Client: The binder covers a patch of bacterial PhnG, a phosphonate C-P lyase system protein, where helices meet a loop and a short strand.

The target sequence is: MQAHELLDILTRSPADAVKRFAEDLLPRLEPVEVLRNRTGLAMLPFRETAQESSFYLGEILLAEAHVRVARVEGYAACLGRDLEQALALALIDAAHRAGIAGPAIADFARTQAADLAETDEALMRAVGQTRVDLETF

The starting antibody Fv is: VH: QVQLVQSGAEVKKPGASVKVSCKAFGYTSVGYIIHWVRQAPGQGLEWVGWINIVNGDTNYAQKFQGRVTMTRDTSISTAYMELSRLRSDDTAVYYCARQALFRNALKIWGQGTMVTVSS VL: DIQMTQSPSSVSASVGDRVTIACRASESVSSDLNWYQQRPGKAPQLLIYAANYPQSGVPSRFSGSGSGTDFTLTINSLQPEDFATYYCQQGYRDPWTFGGGTKLEIK

How do they fit together?

Consultant: The structures are models, and every effect on binding is computed rather than measured. HC and LC mark the binder's heavy and light chains, each numbered sequentially. HC T28, S29 and V30 lie along target V32 and V34, while the third HC loop covers the helices around target E23. Each candidate is built on the current lead, initially this Fv, and only improvements carry forward.

Client: Which way does affinity move with HC T28D?

Consultant: Sharply downward, in the prediction. The threonine hydrogen-bonds to the backbone of target V32. The candidate has no reliable pose, but aspartate lacks the hydroxyl and may be repelled by target E30.

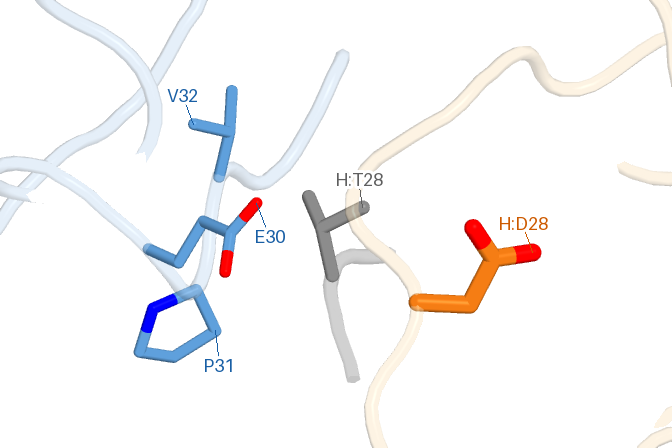
HC T28D near target E30, P31 and V32, with the old side chain gray, the new one orange and target residues blue. In every panel, a dashed line is a polar contact in that particular model; a bond that most other predictions lack is treated as absent in the text.

Client: Would LC Y49K+Y53D bind any differently from the current lead?

Consultant: Yes, much more weakly, as modelled. LC Y53 rests against target R20 and hydrogen-bonds to it, while LC Y49 grazes target R20 and D24. The new contacts are uncertain; complementary charges apparently cannot replace the two rings.

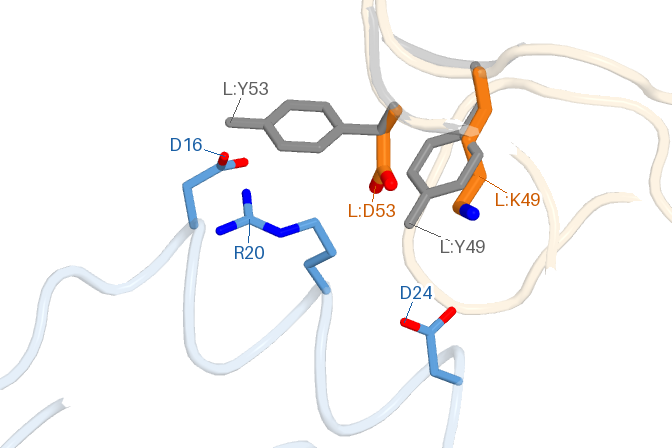
LC Y49K+Y53D overlaid on the lead's pose, near target D16, R20 and D24.

Client: Is binding lost with HC A100L + LC Y49R?

Consultant: Yes, predicted binding falls steeply. HC A100 only brushes target E23, so leucine may crowd it, and LC R49 could repel target R20. Neither edit can be blamed separately.

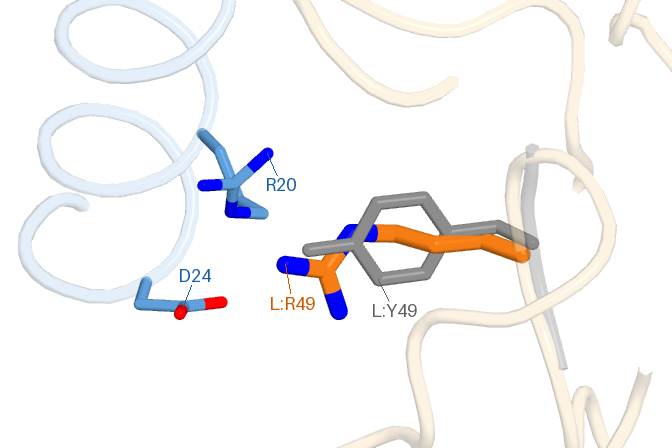
LC Y49R overlaid on the lead's pose, near target R20 and D24.

Client: Where does HC Y27D+S29G take affinity?

Consultant: Far lower, by computation. HC Y27 lightly touches target P31, and HC S29 hydrogen-bonds to the backbone of target V32. Glycine removes that hydroxyl and may loosen the loop, while aspartate adds negative charge near an acidic stretch.

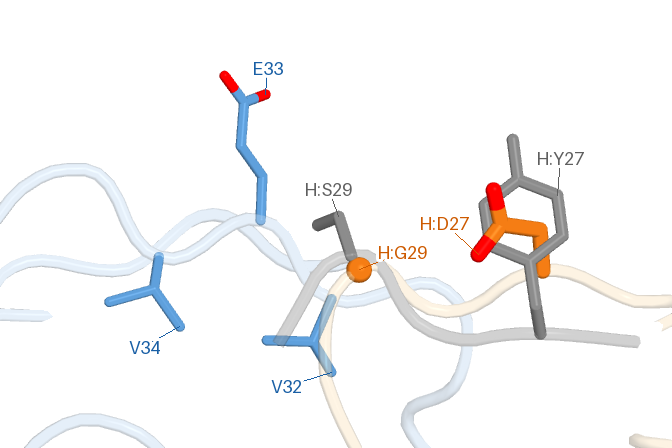
HC Y27D+S29G with target V32, E33 and V34.

Client: Would HC S29V change binding?

Consultant: Yes, it is predicted to be far weaker, with no dependable pose. Valine cannot make serine's side-chain hydrogen bond to target V32, and its branching may fit poorly against the backbone.

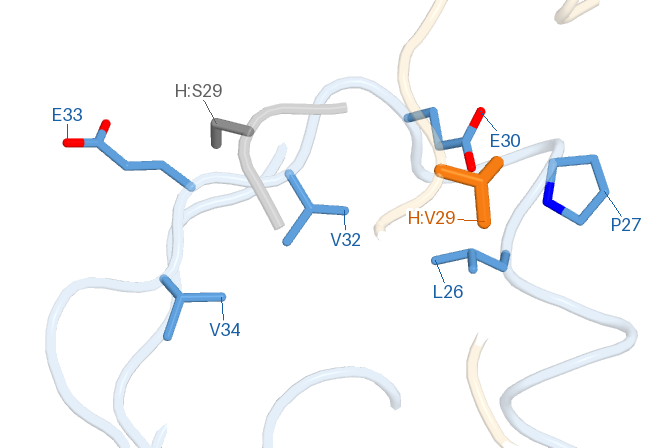
HC S29V overlaid on the lead's pose, near target E30, V32 and V34.

Client: Does HC R98Y+F102R cost binding?

Consultant: Yes, heavily, in the model. HC R98 forms a salt bridge with target E30, and HC F102 nestles among target K19, A22, E23, E84, L87, A88 and L91. Losing the bridge could hurt, as could putting a charge in that largely nonpolar pocket.

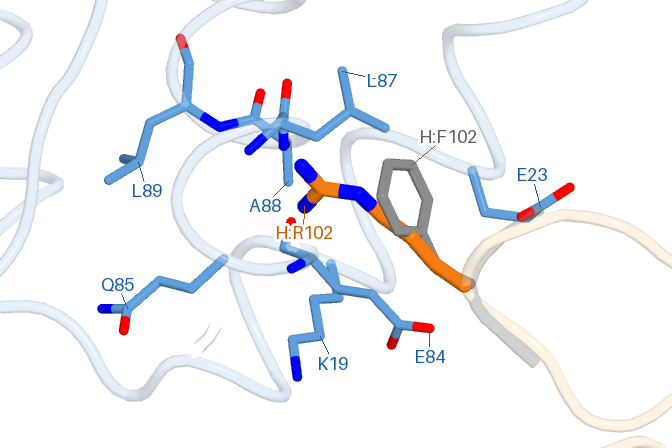
HC F102R overlaid on the lead's pose, near target K19, E23, E84 and L87.

Client: In which direction does HC R98L+L101Y shift affinity?

Consultant: The expected shift is steeply down. The bridge to target E30 is again impossible. HC L101 sits against target L26 and L87, where tyrosine may be too large, though its placement is unresolved.

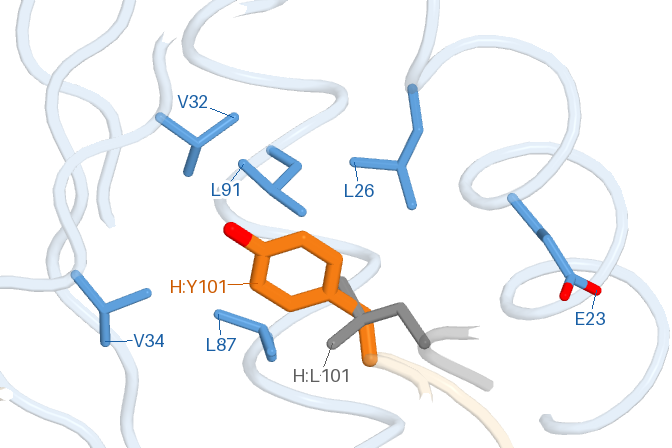
HC L101Y with target E23, L26, L87 and L91.

Client: Does HC S29V + LC Y49K bind differently?

Consultant: Yes, far more weakly, by prediction. The hydroxyl facing target V32 disappears, and lysine arrives near target R20. HC S29V is already damaging alone, so this says little about the lysine.

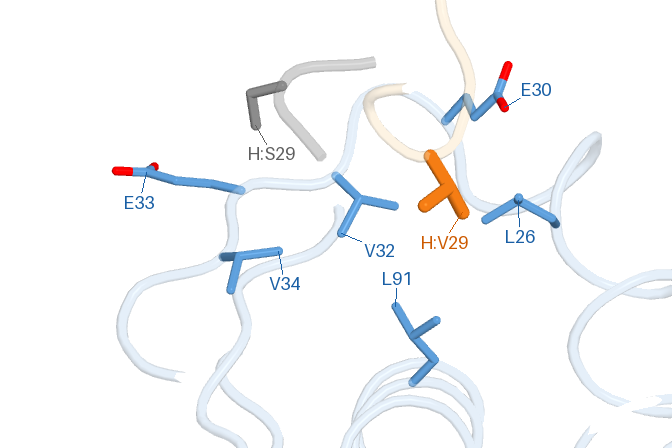
HC S29V overlaid on the lead's pose, near target L26, V32 and V34.

Client: Is any binding given up with LC Y49L+Y53F?

Consultant: Yes, computed binding declines, though less drastically. Phenylalanine keeps the ring but lacks the hydroxyl for bonding to target R20, and leucine replaces the neighbouring ring. Without a trustworthy pose, either could be responsible.

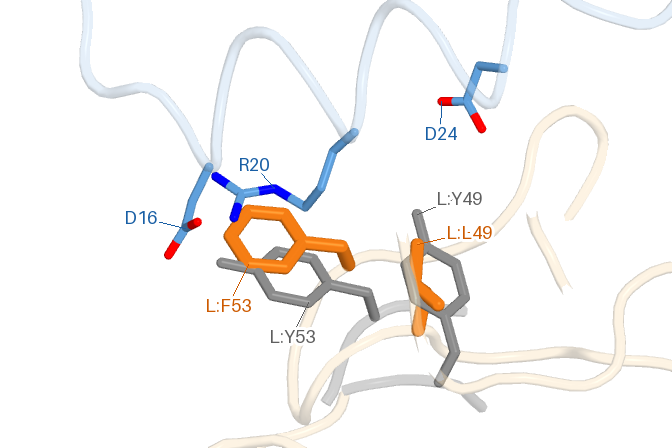
LC Y49L+Y53F with target D16, R20 and D24.

Client: How does affinity respond to HC F102Y+R103T?

Consultant: It drops greatly in the model. Tyrosine would bring a hydroxyl into the pocket by target A22 and A88, and threonine gives up the salt bridge from HC R103 to target D16. Their effects cannot be separated.

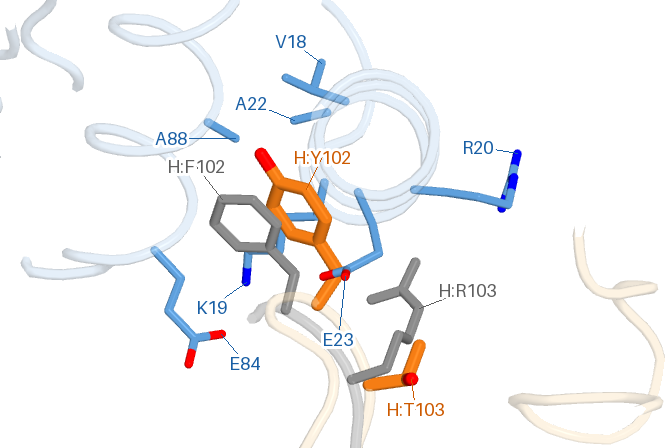
HC F102Y+R103T overlaid on the lead's pose, near target K19, R20, A22 and A88.

Client: Would HC R98H + LC Y53S make a difference?

Consultant: Yes, much weaker binding is expected. Histidine, shorter and mostly neutral, probably cannot keep the bridge to target E30, and serine offers little surface to target R20.

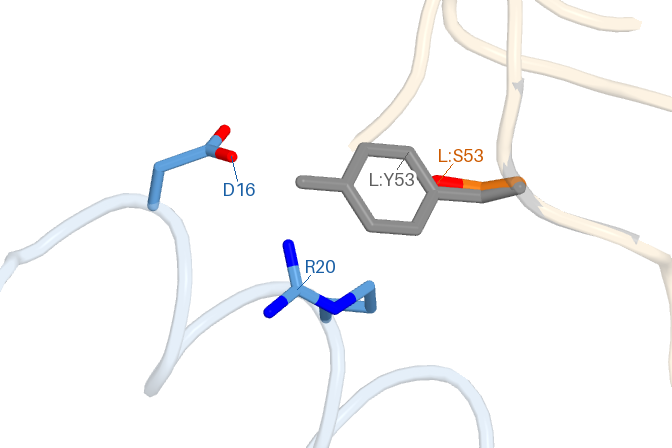
LC Y53S overlaid on the lead's pose, near target D16 and R20.

Client: Is binding lost with HC S29T+I34L?

Consultant: Yes, the predicted loss is large. Threonine keeps a hydroxyl, but its extra methyl may disturb the approach to target V32. HC I34 has no consistent target contact, so any effect there is probably indirect.

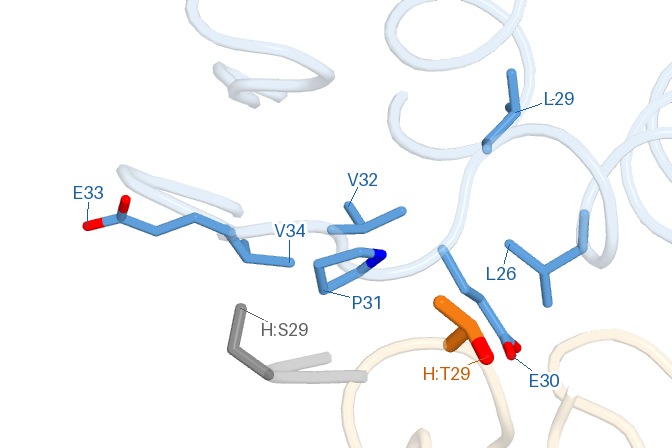
HC S29T overlaid on the lead's pose, near target P31, V32 and V34.

Client: Which way does affinity go with HC R103W?

Consultant: Strongly upward, as modelled, making this the current lead. Arginine forms a salt bridge and hydrogen bond with target D16 but sits near the like-charged target R20. Tryptophan instead lies across target D16, K19, R20 and E23, plausibly relieving repulsion while covering their side-chain carbons. HC K107 gains packing against target E23, and LC Y53 against target D16, though LC Y53 loses its hydrogen bond to target R20.

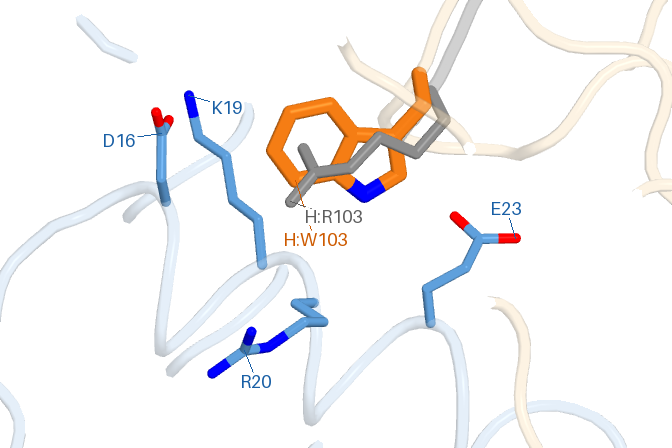
HC R103W with target D16, K19, R20 and E23.

Client: Would HC T28I+W103F bind differently from that lead?

Consultant: Yes, more strongly, by prediction, and both edits carry forward. Phenylalanine still covers target K19, R20 and E23, though not D16, suggesting a smaller ring suffices. HC T28 leans on target E30 in the preceding lead, whereas isoleucine just grazes target P31. LC Y49 also loses packing against target R20, so the contacts don't readily explain the gain.

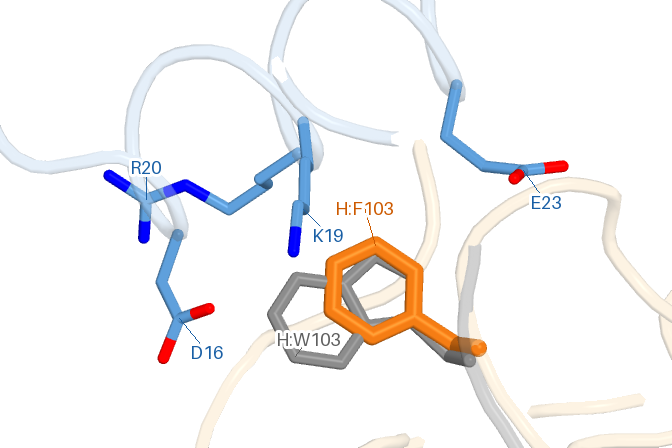
HC W103F with target D16, K19, R20 and E23.

Client: Does HC G31K+F102D cost binding?

Consultant: Yes, a great deal, in the computation. HC G31 makes no regular target contact, while HC F102 fills the pocket. Aspartate between target E23 and E84 seems the likelier cause, although lysine may contribute.

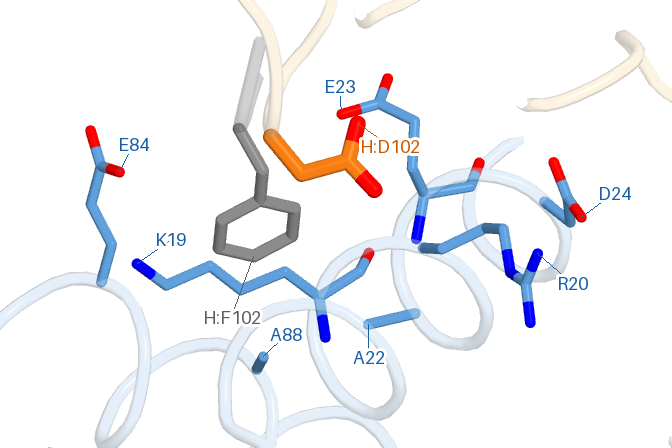
HC F102D overlaid on the lead's pose, near target A22, E23, E84 and A88.

Client: Where does affinity move with HC Y32L+N52D?

Consultant: Upward, in the prediction, and this becomes the current lead. Neither position steadily contacts the target before or after. Elsewhere, HC Y27 gains backbone hydrogen bonds with target E30 and V32, and HC V2 meets target P27, while HC V30 leaves target V32. One or both edits may reposition the first HC loop.

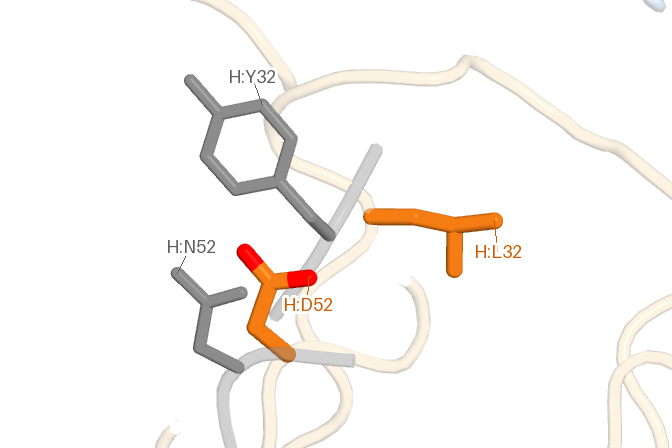
HC Y32L+N52D, with no target residue close enough to draw.

Client: Would HC S29T alone alter binding now?

Consultant: Yes, it is modelled as weaker, so serine stays. HC S29 pairs backbone to backbone with target V32 and hydrogen-bonds to the backbone of target V34. Threonine merely skims target V32, and the contacts just gained by HC Y27 and V2 vanish. As with valine, branching seems to disrupt a close fit.

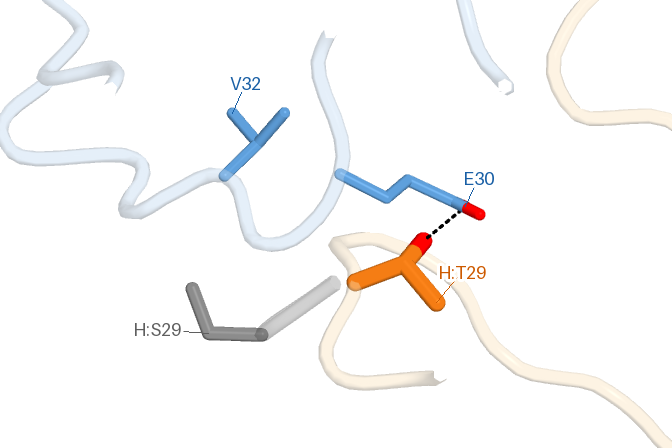
HC S29T near target E30 and V32, with the old binder overlaid on the new pose.

Client: Which design comes out best overall?

Consultant: The one carrying HC T28I+Y32L+N52D+R103F, with a confidently modelled interface and far better predicted binding than the start.

Its sequence is: VH: QVQLVQSGAEVKKPGASVKVSCKAFGYISVGLIIHWVRQAPGQGLEWVGWIDIVNGDTNYAQKFQGRVTMTRDTSISTAYMELSRLRSDDTAVYYCARQALFFNALKIWGQGTMVTVSS VL: DIQMTQSPSSVSASVGDRVTIACRASESVSSDLNWYQQRPGKAPQLLIYAANYPQSGVPSRFSGSGSGTDFTLTINSLQPEDFATYYCQQGYRDPWTFGGGTKLEIK

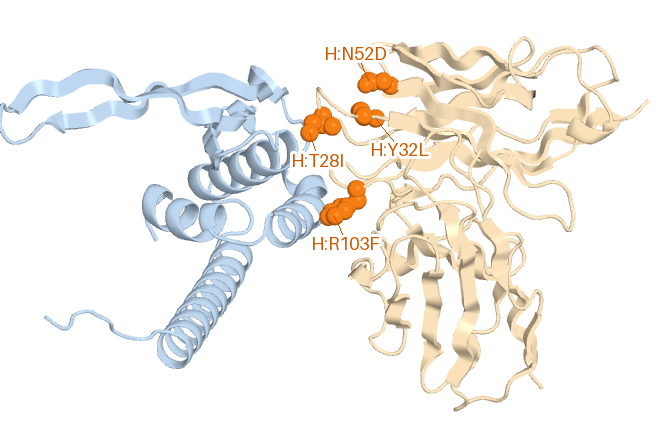
The whole final complex, with the target pale blue, the binder pale orange and side chains that differ from the start as orange spheres.

Client: What does this target want from a binder?

Consultant: On the helices, the predictions favor nonpolar side chains: HC L101 against target L26, HC F102 in the pocket, and an aromatic ring at HC 103 across target K19, R20 and E23. Around these, they favor keeping HC R98 and K107 for salt bridges to target E30 and E23 respectively, and LC Y49 and Y53 against target R20. Except at HC 103, that advice rests on contacts or paired edits.

Along the target's loop and strand, they favor backbone pairing through HC Y27 and a small, unbranched serine at HC 29, with nonpolar HC I28 and V30 against target V34. HC L32 and D52 may support this indirectly. They argue against branching at HC 29, aspartate at HC 28, charge in the HC 102 pocket, and positive side chains beside target R20.